The target is the ribosomal silencing factor RsfS from Tissierellia.

Target sequence: MEKVELTGKLKIIDQSAEAKGGADIQVLDIRQMTSIADYFVIVSGNSTPQLNAIAEEIEDNMAEAGYETYHHEGNGMSRWIVLDYGDIIVHIFHREMREFYNLERLWTQDFKEETE

Starting minibinder sequence: MSEIERVRALTRRGIKLVKKGRKELKRVYGDKPLTDRETYIFLAQYIAKKLEGENPKDAFIAILIVISGAMILKLRGIPIDEKNLRKIFFN

Modelled complex:
């Protein structure tokens, strides 16, 4: 996936996440993959308070710039927060994002028992 | 196949899996009321299992696309099904 220049909304989101210690920030251009949005922004945090702080900072700075959040799903306790801005969808994960990504290994045992 | 084409193909497979995933959710939890978050995590895990063996980054992006689409349909009061998901993903 090509690197994305950070301007406008993307710059606000990136700077807001960085200001609250967000890590491994990735901006993915998904325009050619789906029409659901133009970009995903993926951010990692280390704790429930930090995930909430990242989300709040993004929402506050986006609102000051005139961009309302259409939908906020989840919280830091859930380890996955989604902020929907229409053309941009922000996903905030606990630093265990790879653990979410590898949850299939846990399901492998469960599905083997079901198919046997 | 390009990254774009791989992700689009996995997204289409994920869309077809949503109905089966919701059916499996009901089989596992019965009448227990689940929050939307619990539902989306279950569906993400279900689809991730069914995409086992695919490129992990491609599958991850596809799963995020499918789940984000389901969230948007729910917010708008539109039924979550294959037709409506395809409409918001590929139109």

All structures and outcomes described here were predicted by a model and have not been verified by experiment.

The first design carried V7W in binder helix 1, where Val7 had rested against target Met33. It ranked lower than the starting sequence, which remained the reference, the best design so far. The model could not place the mutant reliably, so crowding by the larger ring was only a possible explanation.

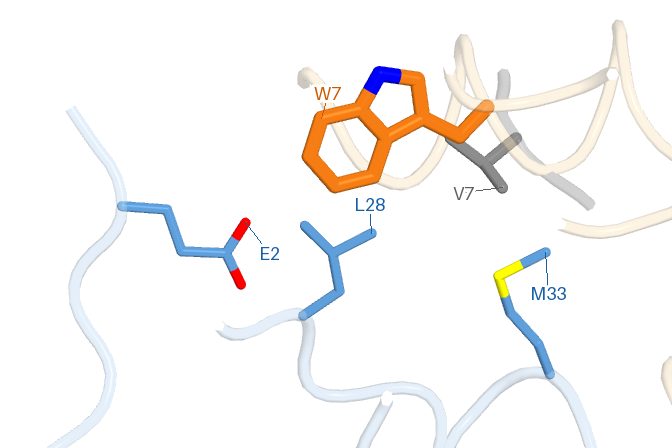
V7W near target Glu2, Leu28 and Met33, with the old side chain in gray, the new one in orange and target residues in blue. The close-ups each come from a single predicted structure, whose polar contacts are dashed; the text counts only contacts that most of the models share.

In helix 3, I65L replaced an isoleucine that touched target Thr34 and Phe40. Predicted affinity was lower, and no dependable bound structure emerged. Since leucine matches isoleucine in size and hydrophobicity, the position of the branch probably mattered.

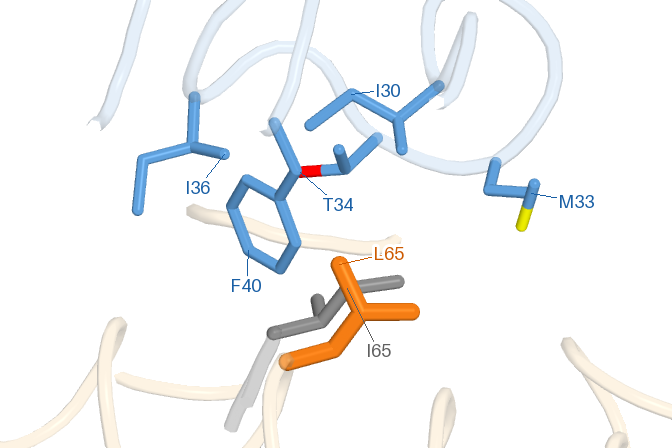
I65L among target Ile30, Met33, Thr34, Ile36 and Phe40.

Further along helix 3, I72R changed a residue that lay against target Ile36. This design was a far better predicted binder and became the reference. Arg72 kept that contact, hydrogen-bonded to the backbone of target Ile36 and Gly86, and formed a salt bridge with target Asp84. Its long stem apparently preserved the packing while its charged tip reached polar partners, outweighing a lost contact between binder Ile41 and target Trp80.

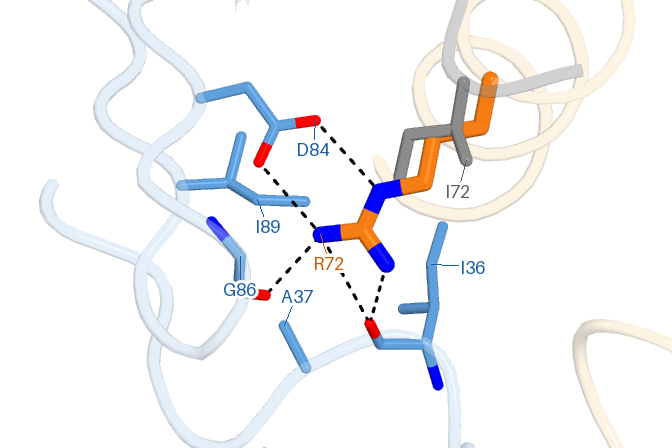
I72R with target Ile36, Asp84 and Gly86.

The next design combined E38G in helix 2 with N91T at the binder's tail. Glu38 had leaned on target Phe111, while Asn91 only grazed target Ser35. The ranking was essentially unchanged, and neither mutation was kept. Gly38 had no consistent partner and Thr91 stayed marginal, suggesting that neither original side chain was essential.

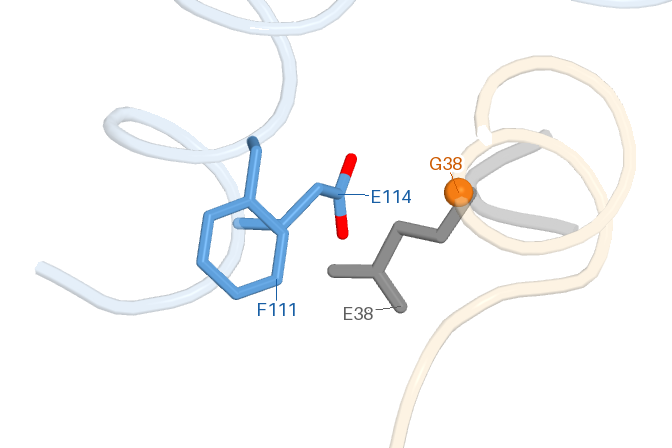
E38G beside target Phe111 and Glu114.

I65W returned to the helix 3 isoleucine seated against target Thr34 and Phe40. The calculation strongly disfavored it and gave no trustworthy arrangement of the complex. Together with the leucine result, this suggested a snug site that tolerated altered shape poorly and extra bulk even less.

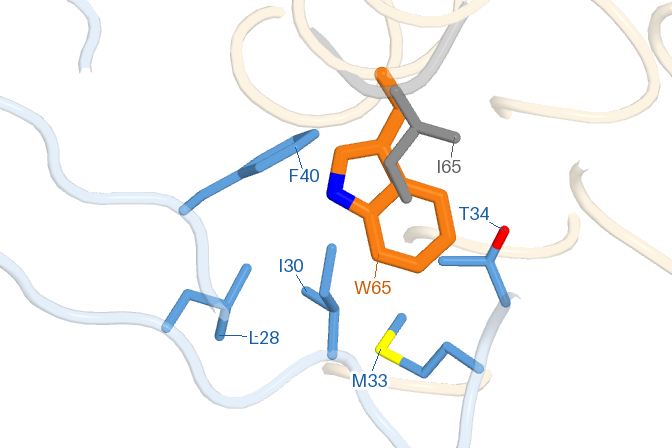
I65W among target Leu28, Ile30, Met33, Thr34 and Phe40.

F60Y added a hydroxyl to a helix 3 ring that contacted target Ile42, Phe93 and Arg98. The design was a poorer predicted binder. Tyr60 retained target Ile42 but exchanged the other partners for Tyr101. Burying a hydroxyl is costly without a hydrogen bond, which may have pushed the ring from its preferred position.

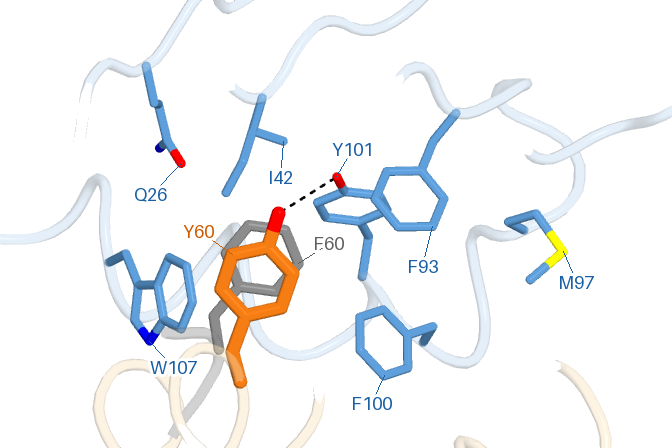
F60Y near target Ile42, Phe93, Phe100 and Tyr101.

In helix 2, F42V shortened a side chain that met target Trp107. Predicted affinity stayed about level, and the reference stood. Val42 hardly reached the tryptophan, while binder Ile41 regained target Trp80, so the loss may have been minor or compensated.

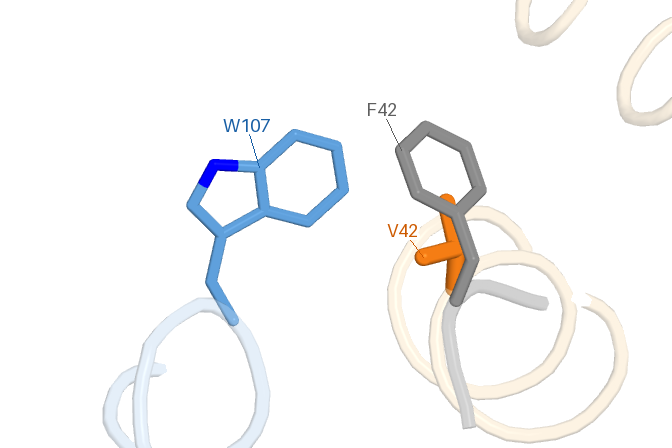
F42V beside target Trp107.

Y40N replaced another helix 2 ring, one lying against target Glu73. The design ranked alongside the reference and was not retained. Asn40 merely brushed target Glu73 and Trp80, implying that the tyrosine's packing had contributed little.

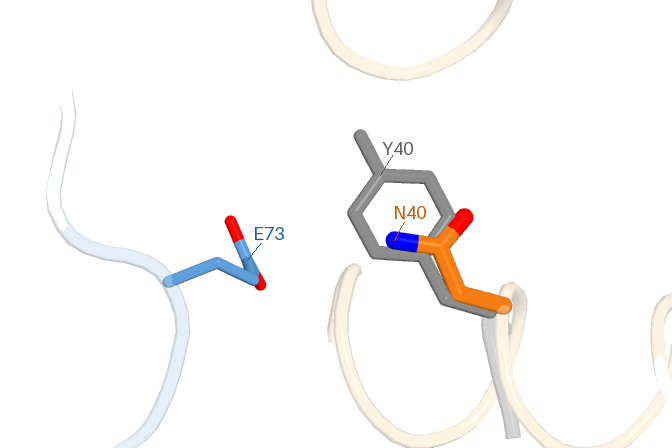
Y40N beside target Glu73.

I4A and Q45G were tested together. Ile4 in helix 1 had touched target Gln32 and Met33; Gln45 in helix 2 had contacted target Leu103 and Trp107 and hydrogen-bonded to the Leu103 backbone. The pair ranked higher and joined I72R in the reference. Ala4 kept only target Gln32, and Gly45 made little contact, but binder Ile41, Leu51 and Phe60 gained target Leu106, Phe100 and Glu99, respectively. Smaller side chains may have let the helices settle differently, although neither mutation could be credited alone.

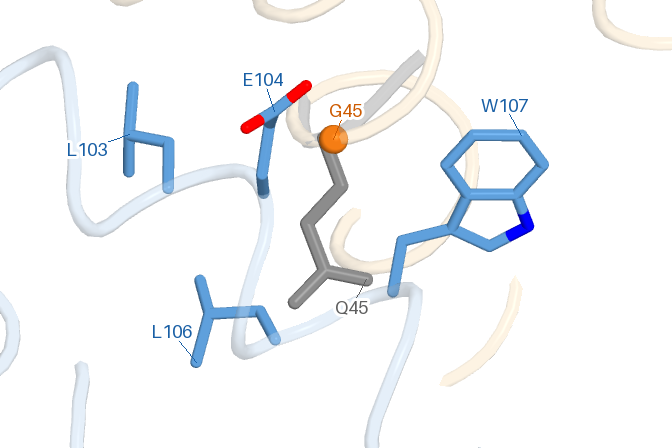
Q45G with target Leu103, Glu104, Leu106 and Trp107.

L64N put an amide in helix 3, where leucine had nestled among target Phe40, Trp80, His91 and Phe93. Predicted affinity was far lower. Asn64 held only Phe40 and His91 of that group, and some packing by binder Leu51 and Phe60 also disappeared. A shorter, polar side chain was probably a poor match for this aromatic pocket.

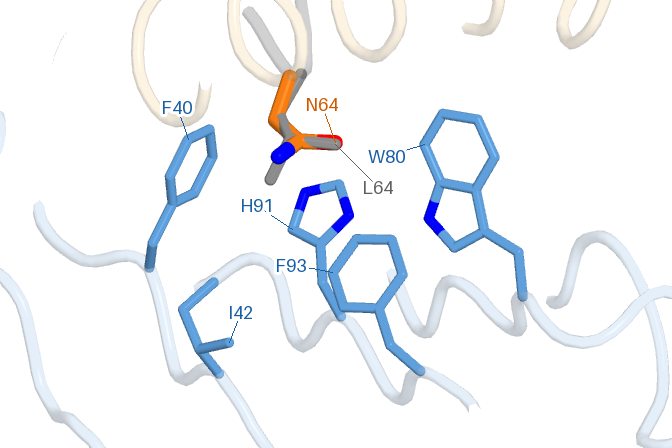
L64N among target Phe40, Ile42, Trp80, His91 and Phe93.

E52Y altered a binder loop residue that only skimmed target Phe100. The calculation showed no clear preference, so Glu52 stayed. The tyrosine found no lasting contact, consistent with a position at the edge of the interface.

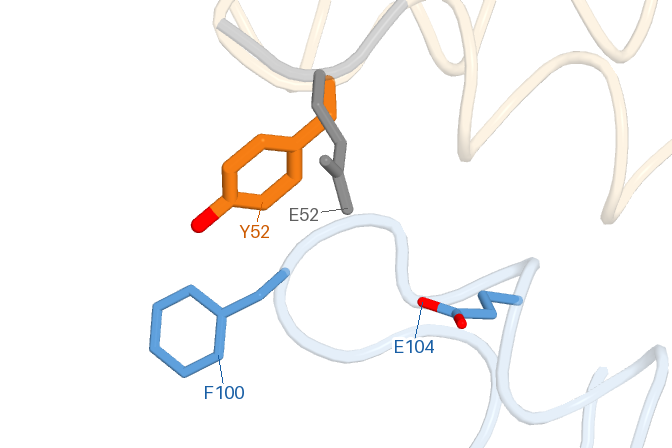
E52Y near target Phe100 and Glu104.

In the binder's tail, F90L changed a residue in glancing contact with target Met33 and Ser35. It ranked about the same and was not carried forward. Leu90 remained just within reach of target Ser35, and a new salt bridge from binder Arg37 to target Glu114 brought no evident benefit.

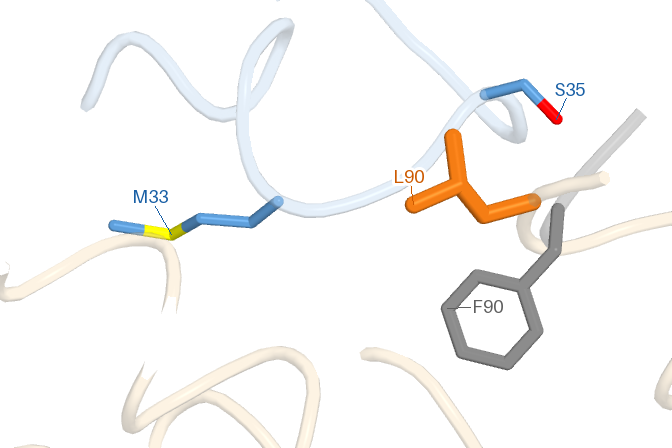
F90L near target Met33 and Ser35.

Another design paired F42W in helix 2 with A59F in helix 3, whose original residues touched target Trp107 and Phe100, respectively. It was a far poorer predicted binder. The binder shifted on the target: Trp42 had no stable partner, Phe59 only grazed target Tyr101, and helix 2 lost other contacts. The added bulk likely disturbed the fit, but the two mutations' effects could not be separated.

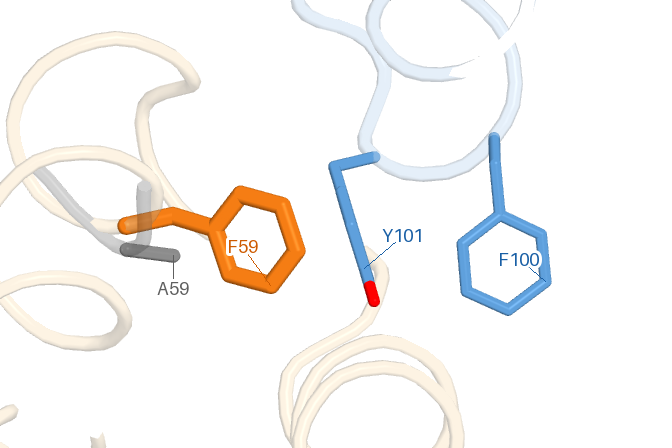
A59F beside target Phe100 and Tyr101.

R37P in helix 2 came with I67Q in helix 3. Arg37 had touched target Ser78 and made a backbone hydrogen bond to target Glu73, while Ile67 lay on target Trp80. Predicted affinity hardly moved, and the reference was unchanged. Pro37 lost the hydrogen bond but rested against target Glu73, Gly74 and Ser78, and Gln67 still met the tryptophan. Gains and losses may have cancelled.

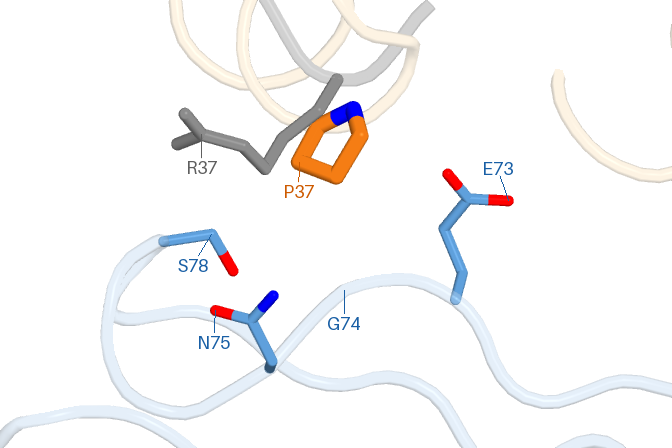
R37P with target Glu73, Gly74, Asn75 and Ser78.

A48E introduced a charge in helix 2, where alanine sat against target Phe100 and Leu103. The design was neither favored nor disfavored, and Ala48 remained. Glu48 hydrogen-bonded to the backbone of target Asn102, Leu103 and Glu104, but binder Leu51, Pro56 and Ala59 all lost target Phe100. The new bonds seemingly only repaid the lost packing and the cost of removing water from a charge.

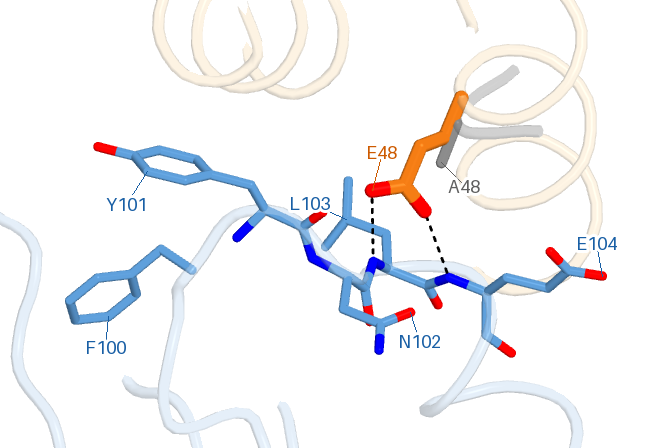
A48E alongside target Phe100 through Glu104.

R37M revisited the helix 2 arginine that contacted target Ser78 and, through its backbone, target Glu73. Predicted affinity was higher, making this the new reference. Met37 lay against target Glu73, Gly74 and Trp80, and binder Ile41 also picked up that tryptophan, although some other contacts were lost. A flexible, nonpolar side chain probably helped by reaching target Trp80, which neither arginine nor proline had done.

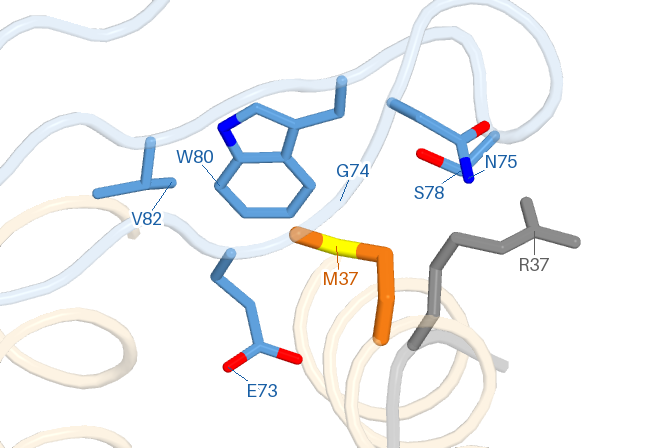
R37M with target Glu73, Gly74, Ser78 and Trp80.

The best design overall carried I4A, R37M, Q45G and I72R, and it ranked far higher than the start.

Final sequence: MSEAERVRALTRRGIKLVKKGRKELKRVYGDKPLTDMETYIFLAGYIAKKLEGENPKDAFIAILIVISGAMRLKLRGIPIDEKNLRKIFFN

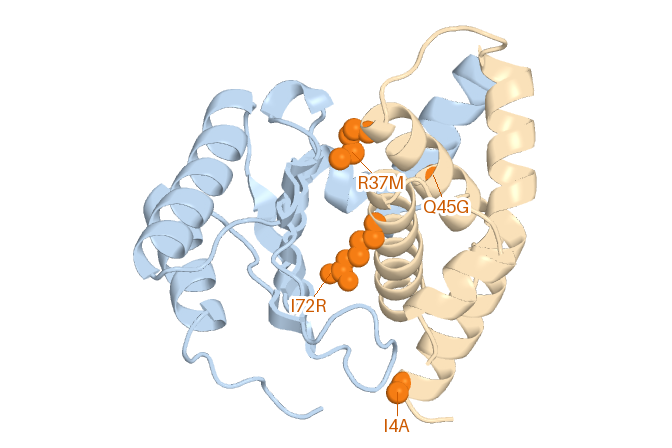
The final complex, with the target in pale blue, the binder in pale orange and the side chains that differ from the start as orange spheres.

The predictions favored an interface built around binder helix 3. Phe60, Leu64 and Ile65 supplied closely fitted hydrophobic side chains for the target surface around Phe40, Ile42, Trp80 and Phe93. Binder Ser68 hydrogen-bonded to target His91, and position 72 benefited from a long, positive side chain that reached target Asp84 and nearby backbone. On the flank, binder Val7 and Arg8 covered target Met33, while the backbone of binder Ile88 and Phe89 bonded to target Ser35. The calculation also preferred methionine at binder position 37 and, as a pair, small residues at 4 and 45.

The changes to avoid, by these predictions, were added polarity at binder positions 60 and 64, altered shape or size at 65, tryptophan at 7, and joint enlargement of 42 and 59. The mutations tried at 38, 40, 48, 52, 90 and 91 made little difference to predicted affinity.